Shaping a nanobody against PqqD

The starting design was a nanobody that lay along a strand of its target and leaned on a neighboring helix, mainly through CDR2. That target was PqqD, a pyrroloquinoline quinone biosynthesis protein from Paenibacillus wynnii.

Target sequence: MIISDKIKRKPGLDLTQMDGEWILLDADLCVVTRLNETGGRIVELLDQELTPGELAERLASEYEITLEQAQADLKRYLSTLSEAGLLDKRYEG

Starting nanobody: QVQLVQSGGGLVQAGGSLRLSCAASVRLSDLSRMGWYRQAPGKQRELVADIVDGILIRYADSGKGRFTISRDNAKNTVYLQMNRLKPEDTAVYYCHARDKASKGDEAWGQGTQVTVSS

Numbering runs sequentially along each chain, without an antibody scheme. The nanobody's I57, Y59 and D61 paired backbone to backbone with the target's R34, V32 and C30. Its L56 and R58 spanned strand and helix, while its S32, R33 and R98 gathered around the helix's acidic E83. All structures and binding verdicts here are computed predictions of the interface, untested by experiment. Each design was built on and compared with the best so far, called the template.

1. R58P was expected to be a far weaker binder. This CDR2 arginine had rested against the target's V31, T33 and A84 and hydrogen-bonded to the A84 backbone. The variant could not be placed reliably; proline probably removed that reach and distorted the paired strand.

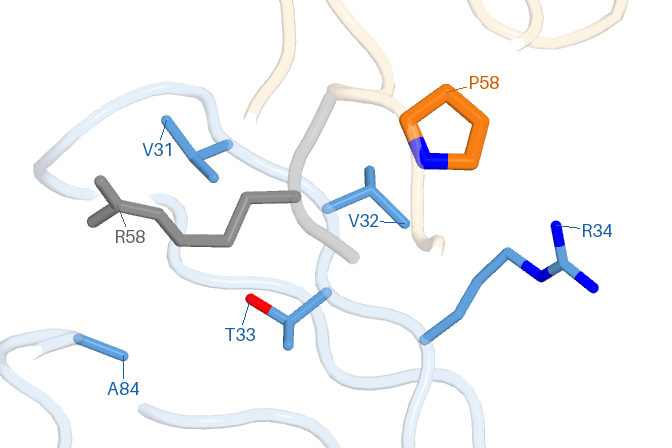
R58P laid onto the template's pose, with the old side chain gray, the new one orange and target residues including V31, T33 and A84 blue. Only one of the repeated predictions is pictured each time, with dashes for its possible hydrogen bonds; the text follows the consensus of the predictions, so the two can differ.

2. L56F left the prediction about level, and the template stayed. Leucine had touched the target's T33, L35 and T80. Phenylalanine gave up T33 but reached G39, Y77 and L81, suggesting room for a larger hydrophobic group without a reward for it.

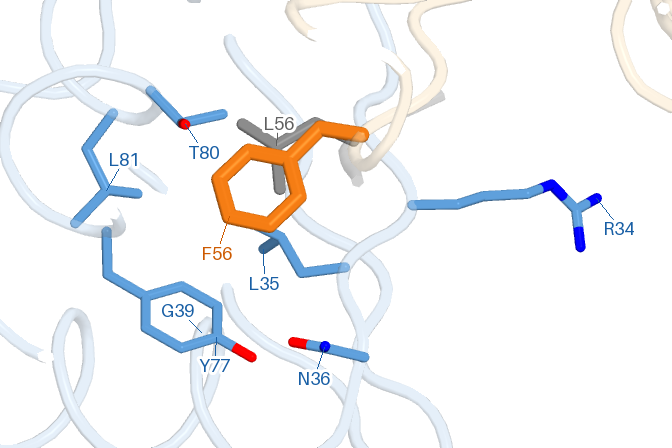
L56F among target residues L35, G39, Y77, T80 and L81.

3. D53S+L56D+R58Q+R98M brought a large predicted loss, with no dependable pose. The old residues had supplied a hydrogen bond to the target's T80, packing across strand and helix, and a CDR3 salt bridge to E83. Charge beside the target's L35 may have been costly, but no mutation was isolated.

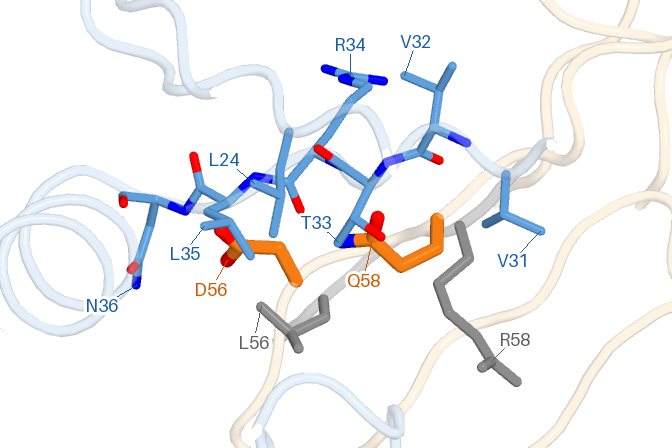
L56D and R58Q laid onto the template's pose, near target V31, T33 and L35.

4. Y59W made little difference in silico and was not kept. In CDR2, tryptophan preserved the backbone bond to the target's V32 and the packing against R34. It added packing on V32, perhaps offset as the nanobody's V52 lost touch with T80, and its R58 with V31 and T33.

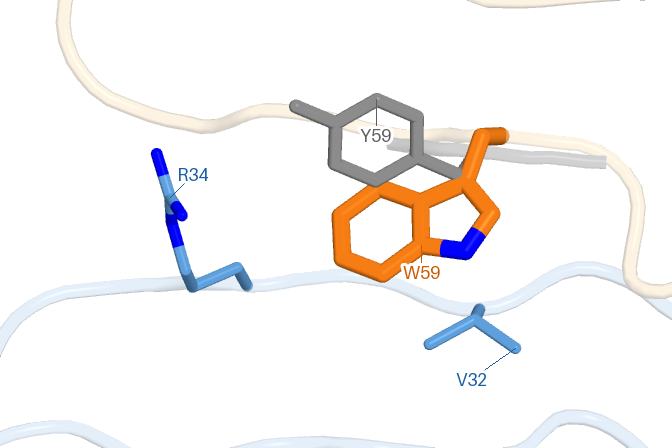
Y59W beside target V32 and R34.

5. R58Y came out far behind in the prediction. No convincing arrangement emerged, so the reason is an inference: a rigid ring may be unable to copy arginine, which lay along the target's V31 and T33 while bonding to the A84 backbone.

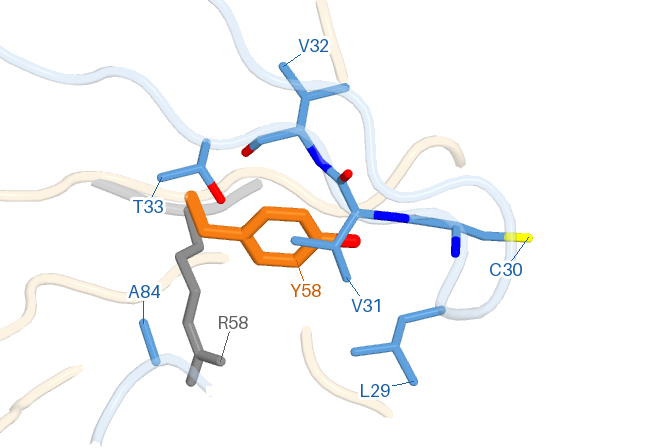
R58Y laid onto the template's pose, near target V31, T33 and A84.

6. S32D outperformed the start in silico and became the template. In CDR1, serine's hydrogen bond to the target's E83 gave way to a salt bridge with R76, although aspartate sat near E83's like charge. Some packing on E83 and A84 disappeared, while the nanobody's backbone gained bonds from D53 to R76 and from G54 and I55 to N36. The new bonds plausibly outweighed those costs.

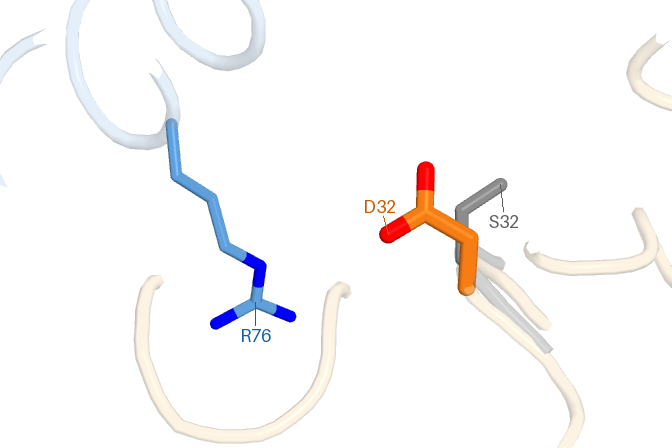
S32D beside target R76, with the old binder laid onto the new pose.

7. I55L was predicted to destabilize the complex severely. This CDR2 isoleucine had contacted the target's R76, Y77 and T80; leucine kept only T80, and the backbone bonds to N36 vanished. The different branching may have shifted the loop in this template, and new packing by the nanobody's D53 and L56 apparently did not compensate.

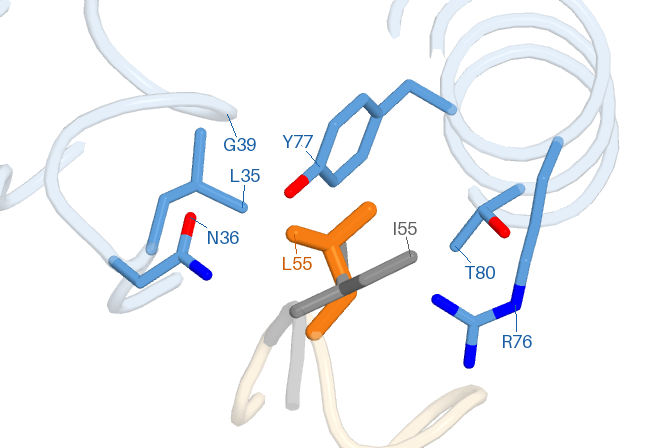
I55L with target N36, R76, Y77 and T80.

8. I57T produced neither a predicted gain nor a loss, and was set aside. Both residues held the target's R34 through the backbone, which probably explains why a smaller, more polar side chain mattered little at this CDR2 position.

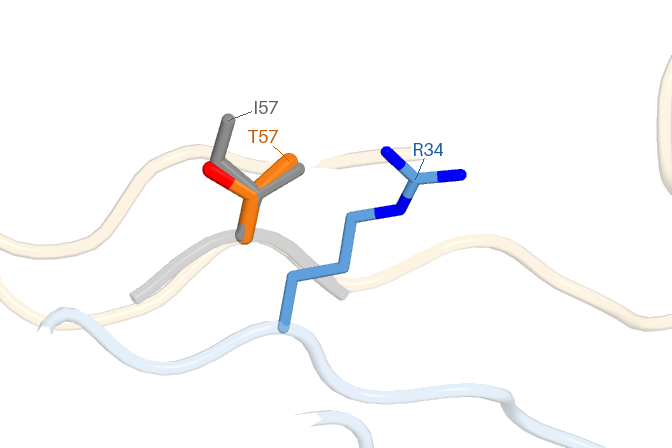
I57T next to target R34.

9. V52Y came out ahead in the prediction and was carried forward. Valine had touched only the target's T80, whereas tyrosine extended along the helix to E83 and A84. The nanobody's D53 gained a salt bridge to R76 and like-charge pairings eased, though its R33 lost the bridge to E83. Either broader coverage or better charge matching could have helped.

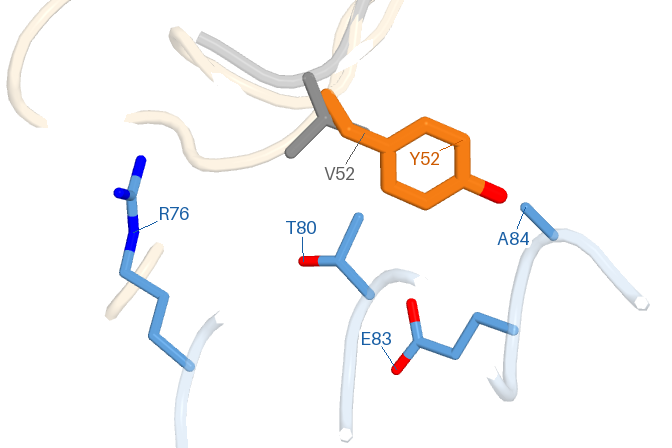
V52Y against target R76, T80, E83 and A84.

10. D32R+Y52V+I55L+I57T was expected to be a stronger binder and became the template. D32 had been left without a lasting contact; arginine hydrogen-bonded to the target's S79 and formed a salt bridge with E83, as the nanobody's R33 did again. Its D53 switched from R76 to T80, V52 gave up A84, and T57 kept its backbone pairing. L55 again lost the N36 bond but this time retained R76, Y77 and T80, perhaps why leucine was now tolerated. Positive charge near E83 is an attractive explanation, although the mutations arrived together.

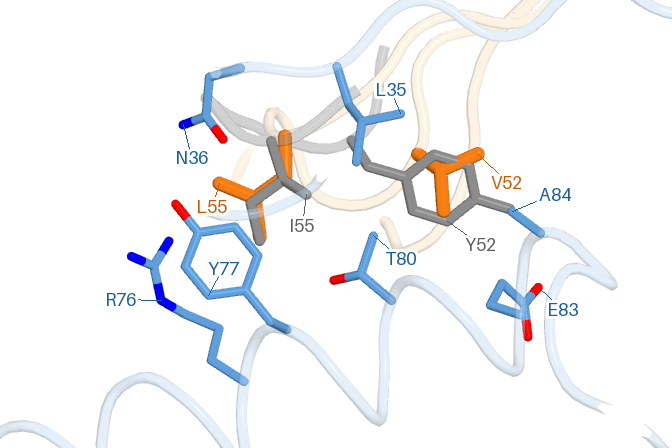
I55L and Y52V with target R76, Y77, T80 and E83.

11. R32L+R33Q+L55F+L56I underperformed badly in silico. CDR1 lost its salt bridges to the target's E83 and its hydrogen bonds to S79. F55 regained the backbone bond to N36, and I56 traded T33 for L81. Neutralizing CDR1 may have outweighed the new contacts, but the blame could not be apportioned.

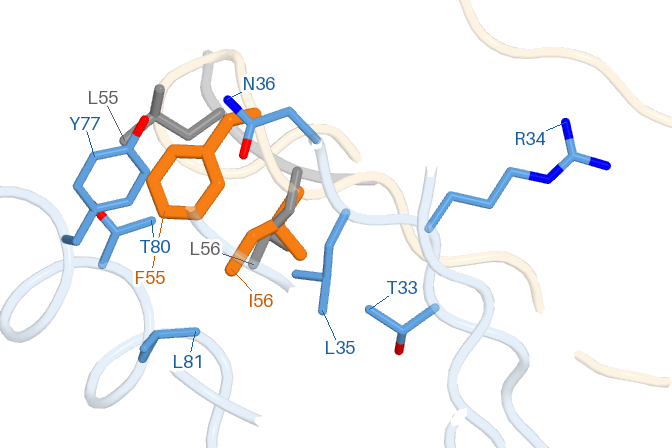
L56I and L55F near target L35, N36, Y77, T80 and L81.

12. For R32K+R33K+L56K+R98E, the predicted loss was large, and the nanobody found no reliable placement. The CDR1 lysines preserved positive charge, but E98 put an acid where arginine had paired with the target's E83, and K56 brought charge to a site that had packed against L35. Either could have been damaging.

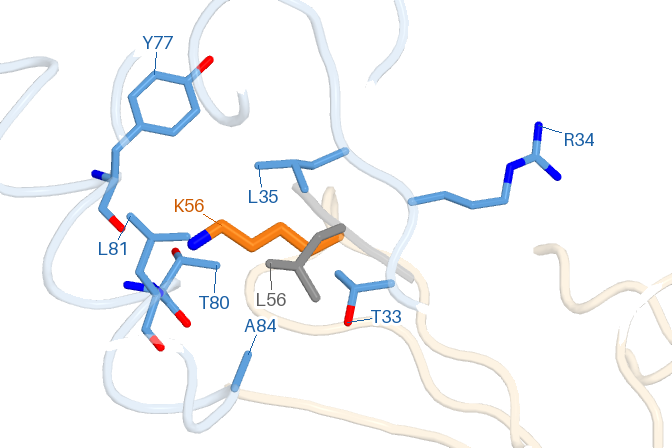
L56K laid onto the template's pose, among target T33, L35, T80 and A84.

13. R32N was expected to be a weaker binder. Asparagine still touched the target's E83 but lost the salt bridge and the bonds to S79, while the nanobody's R58 stopped packing against A84. This single mutation supported the idea that arginine's length and charge were useful here.

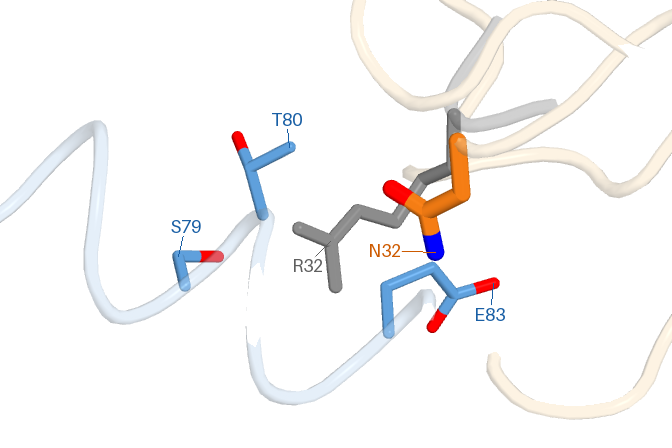
R32N beside target S79, T80 and E83.

14. V52F+D53H+L56P+Y59I fell far behind in the prediction. These CDR2 positions had gripped the target's helix at T80 and E83 and its strand from V32 to L35. Proline may have disrupted the adjacent backbone pairing, but without a trustworthy pose the cause stayed open.

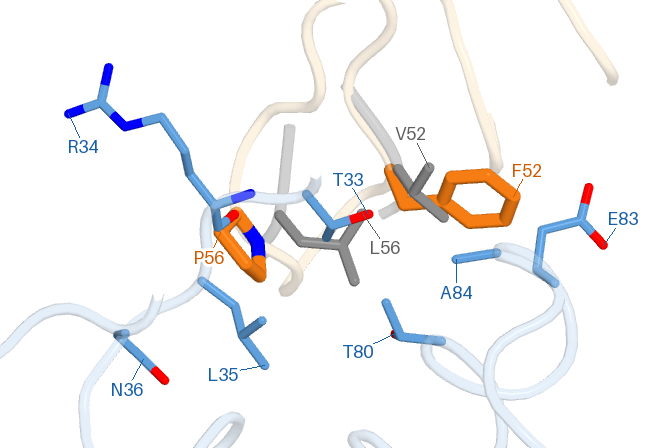
L56P and V52F laid onto the template's pose, near target L35, T80 and E83.

15. L56H was predicted to destabilize the complex greatly, leaving no well-defined binding mode. Leucine had nestled among the target's T33, L35, T80 and A84. Since an earlier template had accepted phenylalanine, histidine's polarity seemed a likelier problem than its ring.

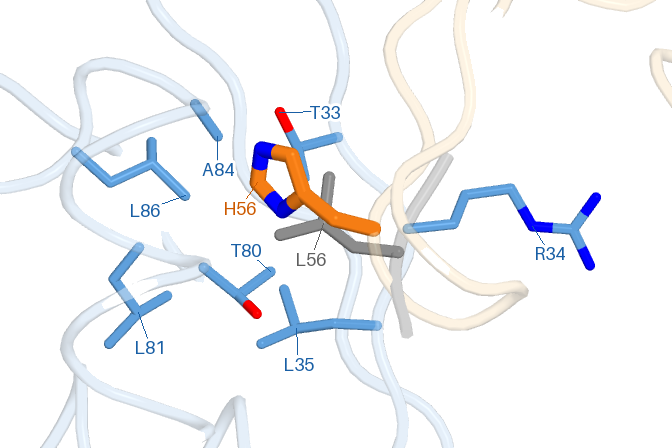
L56H laid onto the template's pose, among target T33, L35, T80 and A84.

16. L56N underperformed by a wide margin in silico, and its position on the target was uncertain. Asparagine is close to leucine in size, so the result again suggested that the patch around the target's L35 and A84 preferred a nonpolar partner.

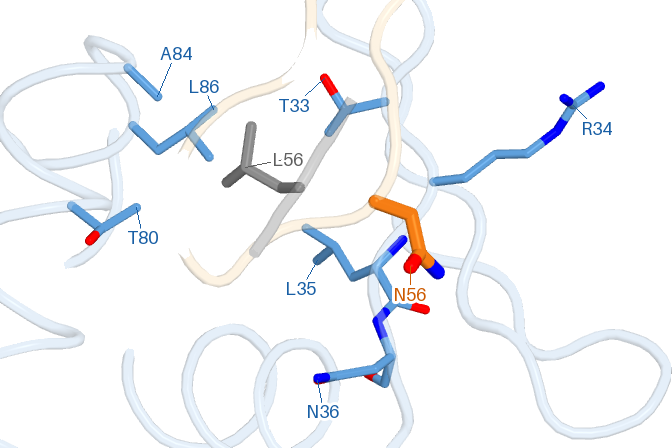
L56N near target T33, L35, T80 and A84.

Design 10 was the best overall and was expected to be a far stronger binder than the start, with a confidently modelled interface. Its net mutations were S32R+I55L+I57T.

Final sequence: QVQLVQSGGGLVQAGGSLRLSCAASVRLSDLRRMGWYRQAPGKQRELVADIVDGLLTRYADSGKGRFTISRDNAKNTVYLQMNRLKPEDTAVYYCHARDKASKGDEAWGQGTQVTVSS

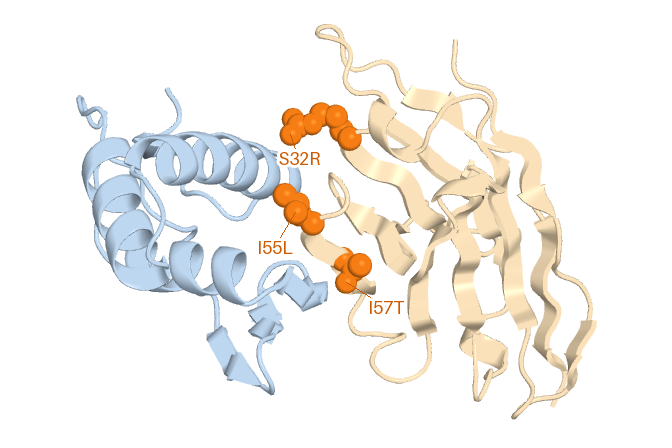
The final complex, with the target pale blue, the nanobody pale orange and the side chains of S32R+I55L+I57T as orange spheres.

The predictions favored a binder that held both strand and helix. Nanobody positions 57, 59 and 61 paired with the strand through their backbones, with isoleucine or threonine accepted at 57 and tyrosine or tryptophan at 59. Between strand and helix, they favored a hydrophobic leucine or phenylalanine at 56 and arginine at 58. Around the target's E83, the best arrangement used nanobody arginines at 32, 33 and 98, while positions 52, 53 and 55 covered the target's T80. Context mattered: aspartate at 32 had also helped when it could reach the target's R76, and leucine at 55 was costly in one setting yet tolerated in another. The changes to avoid, as modelled, were polar or charged residues at 56, proline or tyrosine at 58, and stripping positive charge from around E83.